# Nanobody substitutions against a bacterial PIN-family toxin

An arginine on a loop, just beyond a helical stretch of alanines and phenylalanine, marks this site on the target, a putative PIN-family toxin component of a bacterial toxin-antitoxin system. The binder is a nanobody, numbered sequentially along its chain. All structures and binding outcomes here are computational predictions, and none has been measured.

Target sequence: MKVVLDTNIYAAAFATRGLCCDVYETCLSNHSIVIGMEILKEIRKVFSKKLKMPDEIIDRIIELIKSSCEIVIPAVIEKRVCRDHTDLHVIGTAVAGRVDCLVTGDSDLLTLHKYKWIEILSPREFWDRLSG

Starting nanobody: QVQLVETGGGLVQPGGSLRLSCAASGFNITDVIIGWARQVPGKGLEWVSYIDFFDLIYYQDSVKGRFTISRDNAKSTVYLQMNSLKPEDTAVYYCATAKSYLDITTGMDSWGQGTQVTVSS

Computed backbone of the complex, before any changes:
């Protein structure tokens, strides 16, 4: 399965051991992850400002993500798709990567349920689908 | 019962070496951020080095190139190899854990009794 993980999934995954950590690890092992440069920029900001990670740790996490993910340029998405226009690049990344799933905790994205062929799932919904 | 037991401290001359060990029990050391913090006289507690959930390692600038942290998951043990020791490294060294990066500066979840390292001629 090809997936896009939203910024807050990465934030939770690298902050503490939990569901998002498990989601990230299974995607690395058994699936394909697509990421865009805008998501990478957001990840760096969240790690620095919210999580207070040292810069050298952030740099190594960014290198890990880049080496393990397919990097794409986000497609342009119409502004009316999301109330929060800052989320458009996440959908654009999923379209450009032709992914199966977009995994997010963002309620605005989750209320779409689907965009084109892309299913929009919470971390719990994604995990439960894999477990059957 | 979470327990952390430090050993290996002592008195050394400047330029000397020590190896600290931390035996951990009651939890899986790969589920936490774990490492070494020190209490320098007249200063607060500060992280010296730690290993996170993805085996990423942090070193404080003052010890980079001189100290090496390692972890033996099978023995539930964390080590700190301290080389080229300086008088400024004199402190009580604690093995410590944090459950998240949000807690790393304010909320060591557990720590041991500490081991004294004294660097003096």
């Amino acid at each position: 399965m090809k997936v896009v993980l939203d910024t807050n999934i990465y934030a939770a995954a690298f902050a503490t051991r939990g569901l998002c950590c498990d989601v990230y690890e299974t995607c690395l092992s058994n699936h394909s992850i697509v990421i865009g440069m805008e998501i990478l920029k957001e990840i760096r900001k969240v790690f620095s400002k919210k999580l207070k990670m040292p810069d050298e740790i952030i740099d190594r996490i960014i290198e890990l993500i880049k080496s393990s993910c397919e990097i794409v340029i986000p497609a342009v998405i119409e502004k009316r798709v999301c109330r929060d226009h800052t989320d458009l690049h996440v959908i654009g990344t999923a379209v450009a990567g032709r992914v199966d799933c977009l995994v997010t905790g963002d309620s605005d994205l989750l209320t779409l349920h689907k965009y084109k062929w892309i299913e929009i799932l919470s971390p719990r919904e994604f995990w439960d689908r894999l477990s059957g | 019962q979470v327990q952390l037991v430090e050993t290996g401290g002592g008195l050394v001359q400047p330029g000397g070496s020590l190896r600290l060990s931390c035996a951990a029990s009651g939890f899986n050391i790969t589920d936490v951020i774990i490492g070494w913090a020190r209490q320098v006289p007249g200063k607060g507690l500060e992280w010296v080095s730690y290993i996170d959930f993805f085996d990423l390692i942090y070193y404080q600038d003052s010890v980079k190139g001189r100290f090496t942290i390692s972890r033996d998951n099978a023995k539930s043990t964390v080590y700190l190899q301290m080389n080229s020791l300086k008088p400024e490294d004199t402190a009580v060294y604690y093995c410590a854990t944090a459950k998240s990066y949000l807690d790393i500066t304010t909320g060591m979840d557990s720590w041991g009794q500490g081991t004294q390292v004294t660097v003096s001629s």

At the start, binder D31 in CDR1 forms a salt bridge with that arginine, target R17. CDR2 rests on the same loop and nearby helices, while CDR3 reaches target A15, T16, L51 and M53. Each round modifies the best design so far and is compared with it.

## Round 1: L102Y and D103G

In the binder's CDR3, L102 packs against target L51, while D103 makes no lasting contact. Predicted binding is improved, and both substitutions are carried forward.

Y102 keeps the contact with target L51 and adds A15, while G103 stays clear of the target. The larger ring plausibly bridges these two nonpolar residues, though glycine may also help by relaxing the loop.

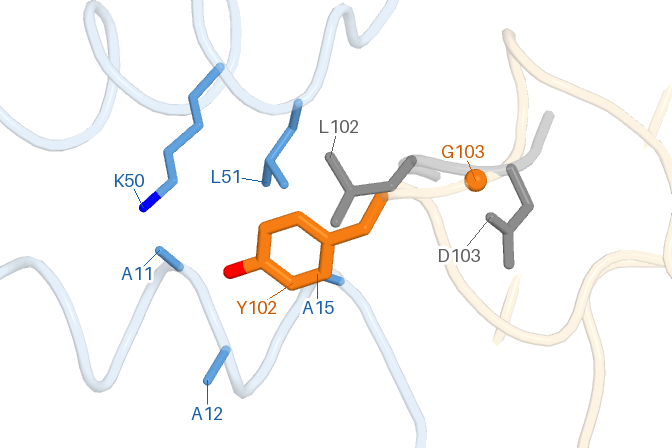
L102Y and D103G near target A15, K50 and L51, with old side chains in gray, new ones in orange and target residues in blue. Throughout, dashed lines are the polar contacts of just the one model drawn; the text follows the consensus of the predictions, so the two can differ.

## Round 2: F54M and Y59R

Both positions belong to CDR2: F54 lies against target F14, C21, Y24 and E25, and Y59 grazes target E56. Computed binding goes down sharply, and the pair is discarded.

No reliable bound arrangement emerges. Flexible methionine may cover this broad patch less well than a ring, but the arginine could equally be responsible.

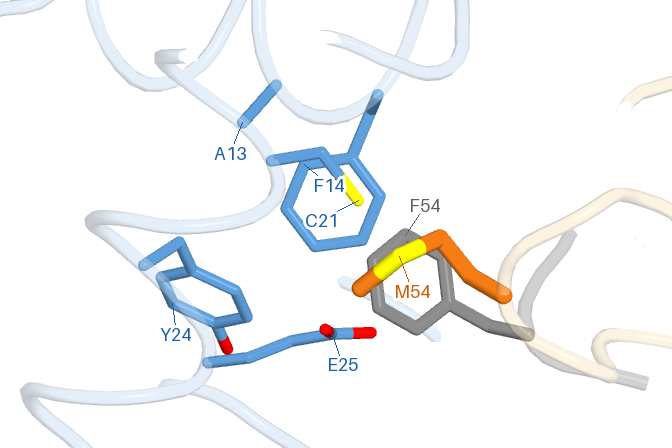
F54M beside target F14, C21, Y24 and E25.

## Round 3: F53V

The ring of F53, in CDR2, sits against target A15, T16 and R17. With valine there, predicted binding is greatly reduced, so phenylalanine stays.

The model cannot place this variant with confidence. Valine is hydrophobic too, but it is short and branched, which suggests that the target loop needs the reach and flat face of the ring.

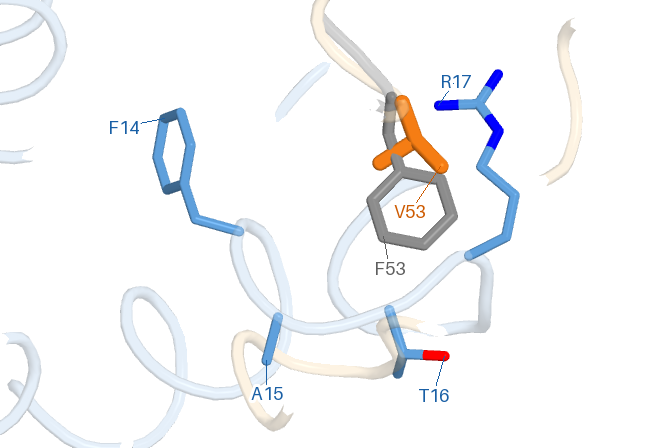
F53V overlaid on the earlier design's pose, with target F14, A15, T16 and R17.

## Round 4: L56N

CDR2 residue L56 touches target I57, R60 and I61 along one helix. Computed binding goes up, making this the best design so far.

N56 retains only the contact with target I57. Elsewhere, binder S100 gains a hydrogen bond to target T16 and binder Y101 reaches target L51, while binder Y58 loses target I57 and binder K99 loses its backbone hydrogen bond to T16. Easing away from the helix may let CDR3 settle more favorably, so fewer contacts at one position need not be a loss overall.

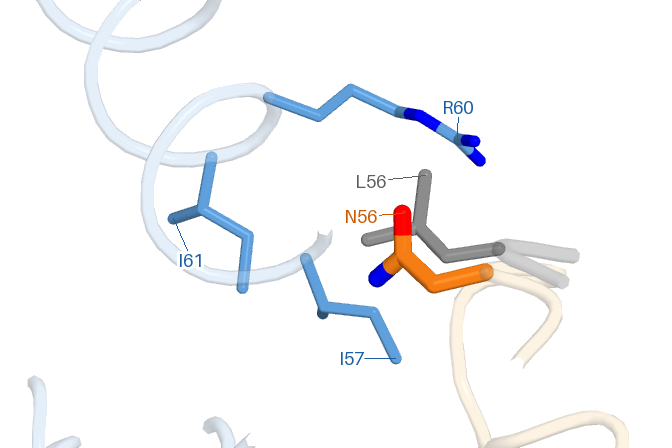
L56N next to target I57, R60 and I61.

## Round 5: Y50R and F53E

In CDR2, Y50 only brushes target P54 and I57. F53 covers target A15, T16 and R17 and has a backbone hydrogen bond to R17. The pair sends computed binding far down and is not kept.

The resulting pose is too uncertain to interpret. Glutamate might seem a natural partner for target R17, but it gives up the ring that covers the loop. The new charge at binder position 50 may add to the cost.

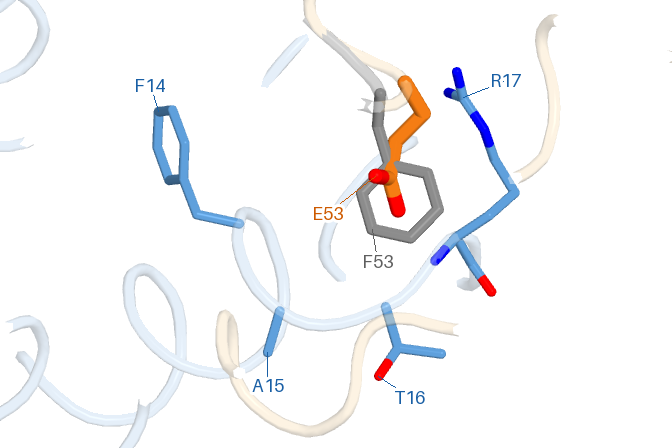
F53E superimposed on the earlier pose, beside target A15, T16 and R17.

## Round 6: N56L, S100T, Y101F and T105D

Binder N56 touches target I57. In CDR3, S100 hydrogen-bonds to target T16 and the A15 backbone, and T105 rests on target K52. Y101 shares a backbone-to-backbone hydrogen bond with target A15 and packs against A15, L51 and M53. Predicted binding is much reduced, and all four substitutions are dropped.

No dependable pose is found. Restoring leucine undoes the previous gain, and even conservative changes could disturb the close fit of CDR3, but these effects cannot be separated.

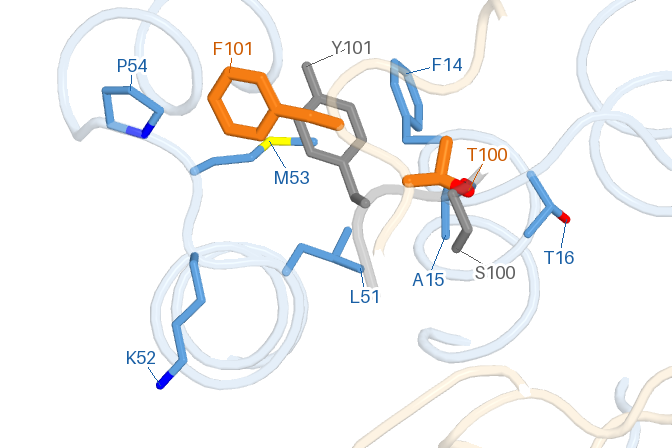
Y101F and S100T near target A15, T16, L51 and M53.

## Round 7: D52P, N56I, Y102E and G103D

Binder D52 in CDR2 skims target I57, which N56 also contacts. Y102 lies on target A15 and L51, and G103 has no steady partner. Computed binding goes down steeply, leaving the best design so far in place.

I56 packs on target R60 and I61, E102 lies against target K52, and P52 and D103 make no lasting contact. Binder F53 gains target F14, while binder F54 leaves target C21, Y24 and E25 for I57 and I61. The nanobody appears to have shifted, and its new contacts probably fail to make up for those it abandons.

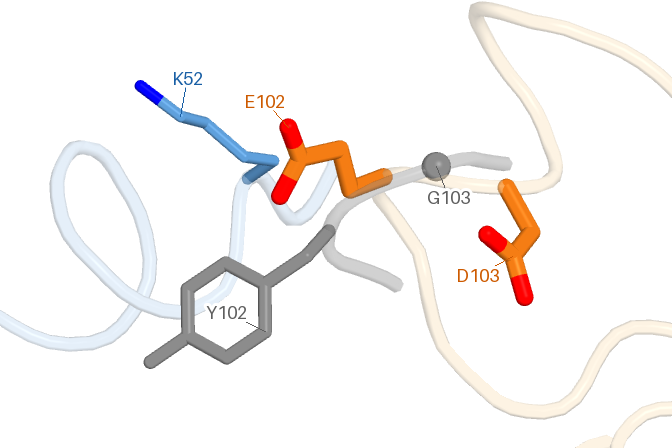
Y102E and G103D near target K52, with the old binder laid onto the new pose.

## Round 8: K99E, S100G, Y101L and Y102N

These substitutions span the middle of CDR3. K99 lightly touches target A15 and T16, S100 hydrogen-bonds to both, and the two tyrosines pack on A15 and L51, with Y101 also reaching M53 and bonding to the A15 backbone. Predicted binding is heavily reduced, and the set is rejected.

The variant has no trustworthy pose. Removing a hydroxyl and two rings at once likely strips away much of the loop's grip.

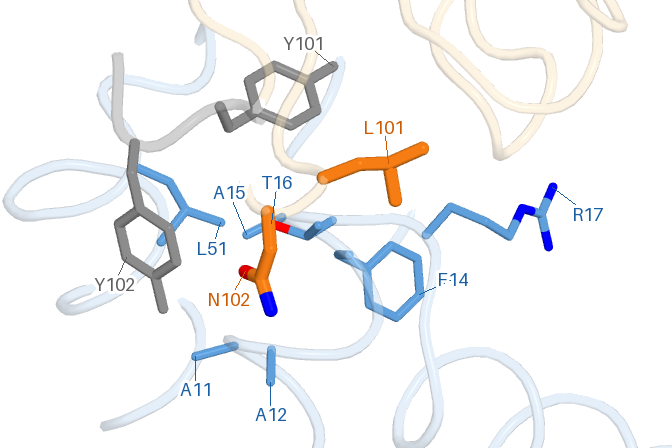
Y101L and Y102N placed on the earlier pose, near target A15, T16 and L51.

## Round 9: S100E

Binder S100 hydrogen-bonds to target T16 and the backbone of A15. Glutamate alone drives computed binding a long way down, and serine is retained.

The complex is no longer confidently modelled. Although target R17 is nearby, a long, charged side chain probably cannot fit where the small hydroxyl meets the target backbone.

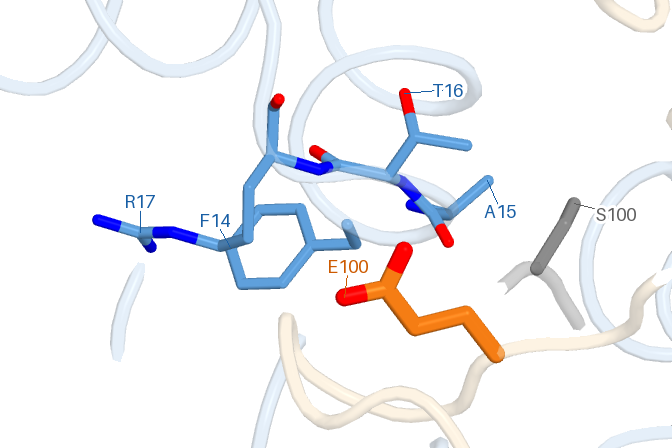
S100E beside target A15, T16 and R17.

## Round 10: Y50L and I57P

Both CDR2 residues are marginal contacts: binder Y50 with target P54 and I57, and binder I57 with target I57 and R60. Predicted binding is strongly reduced, so neither substitution is adopted.

No clear pose results, and such light contacts do not explain the loss. Proline may distort the CDR2 backbone, or Y50 may support the loops around it.

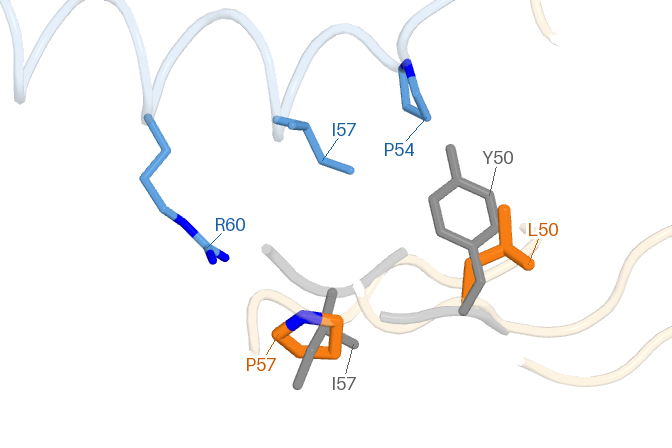
Y50L and I57P overlaid on the earlier pose, with target P54, I57 and R60.

## Round 11: D52S, F54Y, N56V and Y58A

Across CDR2, D52 grazes target I57, F54 covers target F14, C21, Y24 and E25, N56 meets target I57, and Y58 packs on target P54. Computed binding goes down by a wide margin, and the set is abandoned.

The binder's placement becomes uncertain. Alanine removes the ring that rests on target P54, a plausible cost, but any of the four changes could contribute.

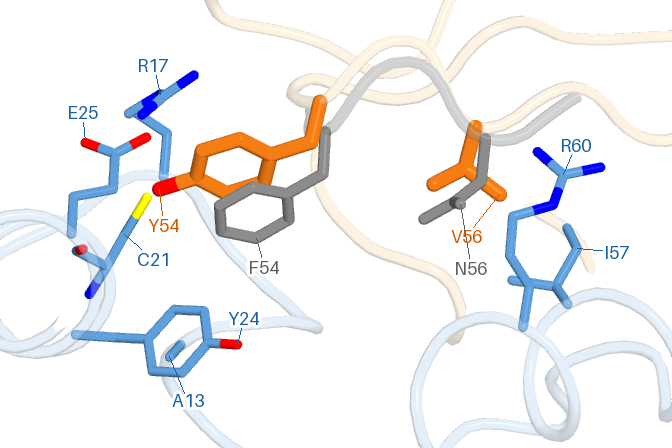
F54Y and N56V on the earlier pose, near target C21, Y24, E25, I57 and R60.

## Round 12: F54Y and Y102E

Binder F54 packs on target F14, C21, Y24 and E25, and binder Y102 on target A15 and L51. With both replaced, predicted binding is severely reduced and the pair is set aside.

No convincing pose is obtained. Glutamate is a poor chemical match for alanine and leucine, and the added hydroxyl at position 54 may crowd its patch. Neither is tested alone.

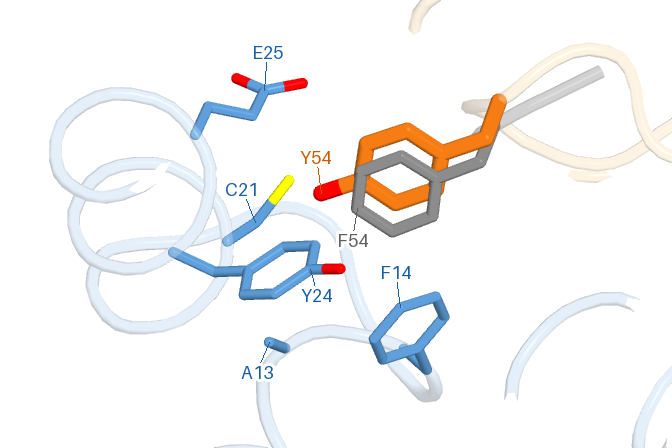
F54Y superimposed on the earlier pose, with target F14, C21, Y24 and E25.

## Round 13: Y102F

This substitution removes only the hydroxyl from binder Y102, whose ring contacts target A15 and L51. Computed binding goes down dramatically, so tyrosine remains.

The model yields no firm pose. The contacts do not account for this, since Y102 shows no hydrogen bond to the target and the starting design has leucine here. The hydroxyl may help orient the ring or the loop.

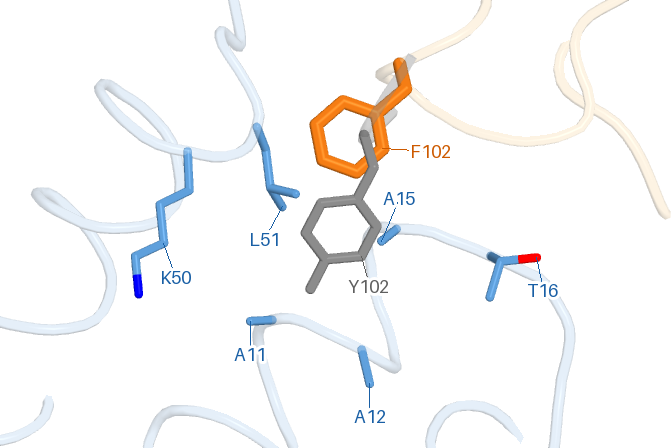
Y102F near target A11, A15, K50 and L51.

## Round 14: S100L

Leucine replaces the CDR3 serine that hydrogen-bonds to target A15 and T16. Predicted binding is far reduced, and the substitution is discarded.

The variant cannot be reliably positioned. Since uncharged leucine fares poorly just as glutamate does, excess size or the missing hydroxyl is a likelier explanation than charge.

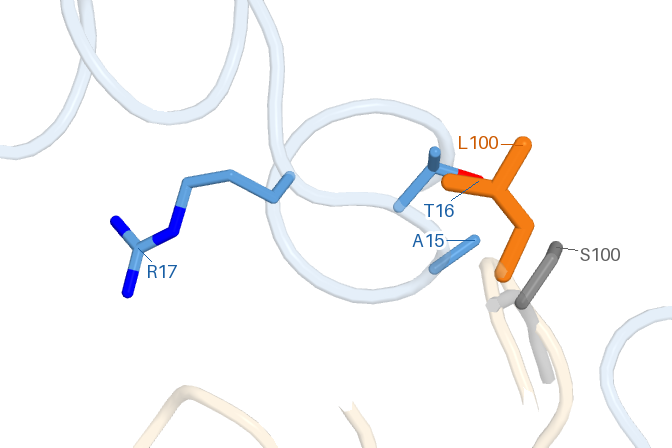
S100L laid onto the earlier pose, beside target A15, T16 and R17.

## Round 15: D31Q, F53H, N56Y and S100I

Binder D31 forms the salt bridge with target R17, F53 lies along target A15 to R17, N56 touches target I57, and S100 bonds to target A15 and T16. Computed binding goes down drastically, and none of the four is kept.

The pose is unresolved. Three of the changes alter contacts with the same target loop, removing a charge, a nonpolar ring and a hydroxyl, so the loss may well be shared.

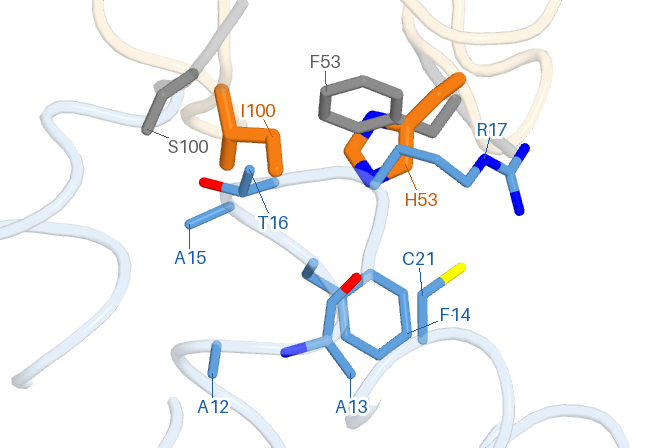
F53H and S100I overlaid on the earlier pose, near target F14, A15, T16 and R17.

## Round 16: T30Y and I104W

At the edge of the interface, T30 in CDR1 brushes target R17, and I104 in CDR3 brushes target L51. Predicted binding is reduced by a large amount, so both original residues stay.

No credible pose appears, and the old contacts offer little explanation. The bulky rings may disturb the binder's own loops.

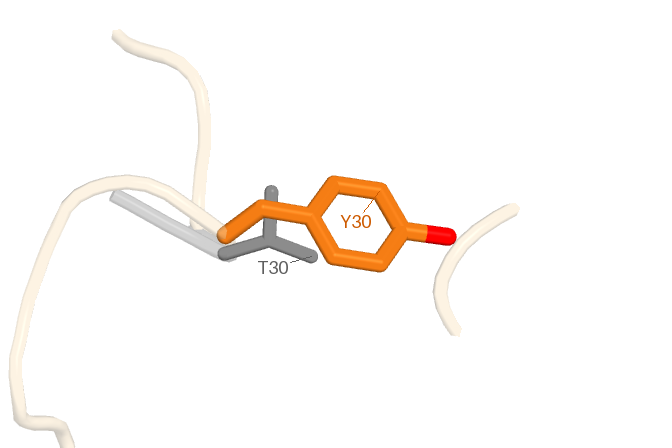
T30Y on the earlier pose, with no target residue close enough to be drawn.

## Round 17: N28T, F54K, Y58F and A98R

N28 in CDR1 and A98 in CDR3 have no steady target contact. In CDR2, F54 covers target F14, C21, Y24 and E25, and Y58 rests on target P54. Predicted binding is improved, and all four substitutions are carried forward.

K54 still packs on target F14 and now forms a salt bridge with E25. F58 keeps target P54, while T28 and R98 make no lasting contact. Binder F53 spreads onto target F14 and C21, and binder K99 regains its backbone hydrogen bond to target T16 as S100 loses its own bond to that residue.

Lysine plausibly suits this spot because its carbon chain can lie on a ring while its tip reaches an acid, a pairing unavailable to methionine or tyrosine. No variant isolates its contribution, however.

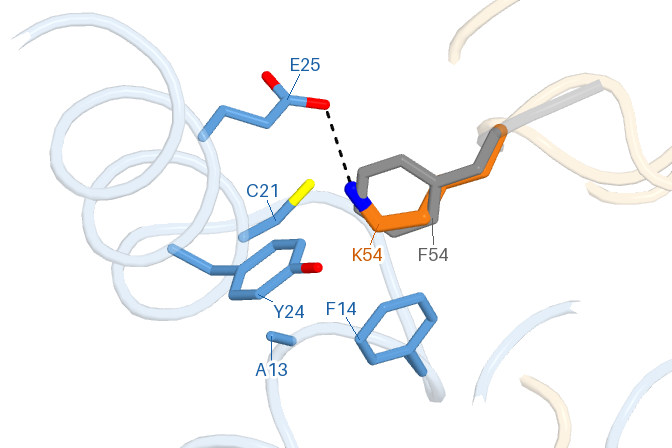
F54K beside target F14, C21, Y24 and E25.

## The resulting design

The round 17 design is the best overall, carrying N28T, F54K, L56N, Y58F, A98R, L102Y and D103G. Its predicted binding is greatly improved over the start, although the modelled interface is only moderately confident.

Final nanobody: QVQLVETGGGLVQPGGSLRLSCAASGFTITDVIIGWARQVPGKGLEWVSYIDFKDNIFYQDSVKGRFTISRDNAKSTVYLQMNSLKPEDTAVYYCATRKSYYGITTGMDSWGQGTQVTVSS

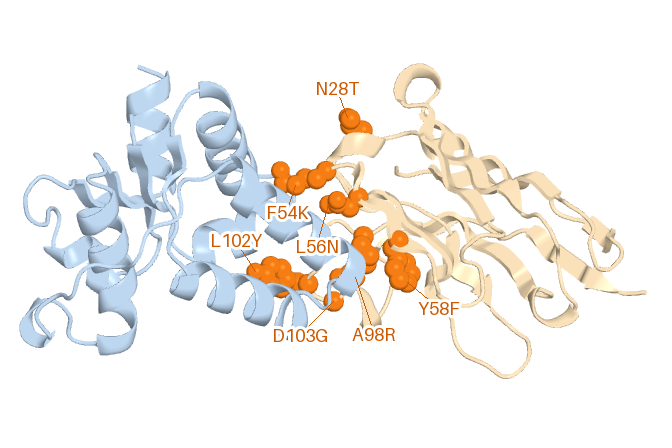
The whole final complex, with the target in pale blue, the binder in pale orange and side chains that differ from the start as orange spheres.

## What the target wants from a binder

The predictions favor a close fit around target F14 to R17. Binder F53 supplies a nonpolar ring, S100 a small hydroxyl for the A15 backbone, and D31 an acid for R17. Binder Y101 and Y102 cover target A15 and L51, with tyrosine clearly preferred to phenylalanine at 102.

Along the helices, the best model has lysine at binder position 54 facing target E25, and a ring at 58 on target P54. Polar asparagine is favored over leucine at 56. Framework K64 pairs with target E56, although binder D61 puts a like charge near that same residue.

The clearest things to avoid are a short side chain at binder position 53, a large one at 100 and loss of the hydroxyl at 102. Prolines in CDR2, glutamate at 102 and bulky rings at the rim also accompany large predicted losses, but only in combination with other substitutions.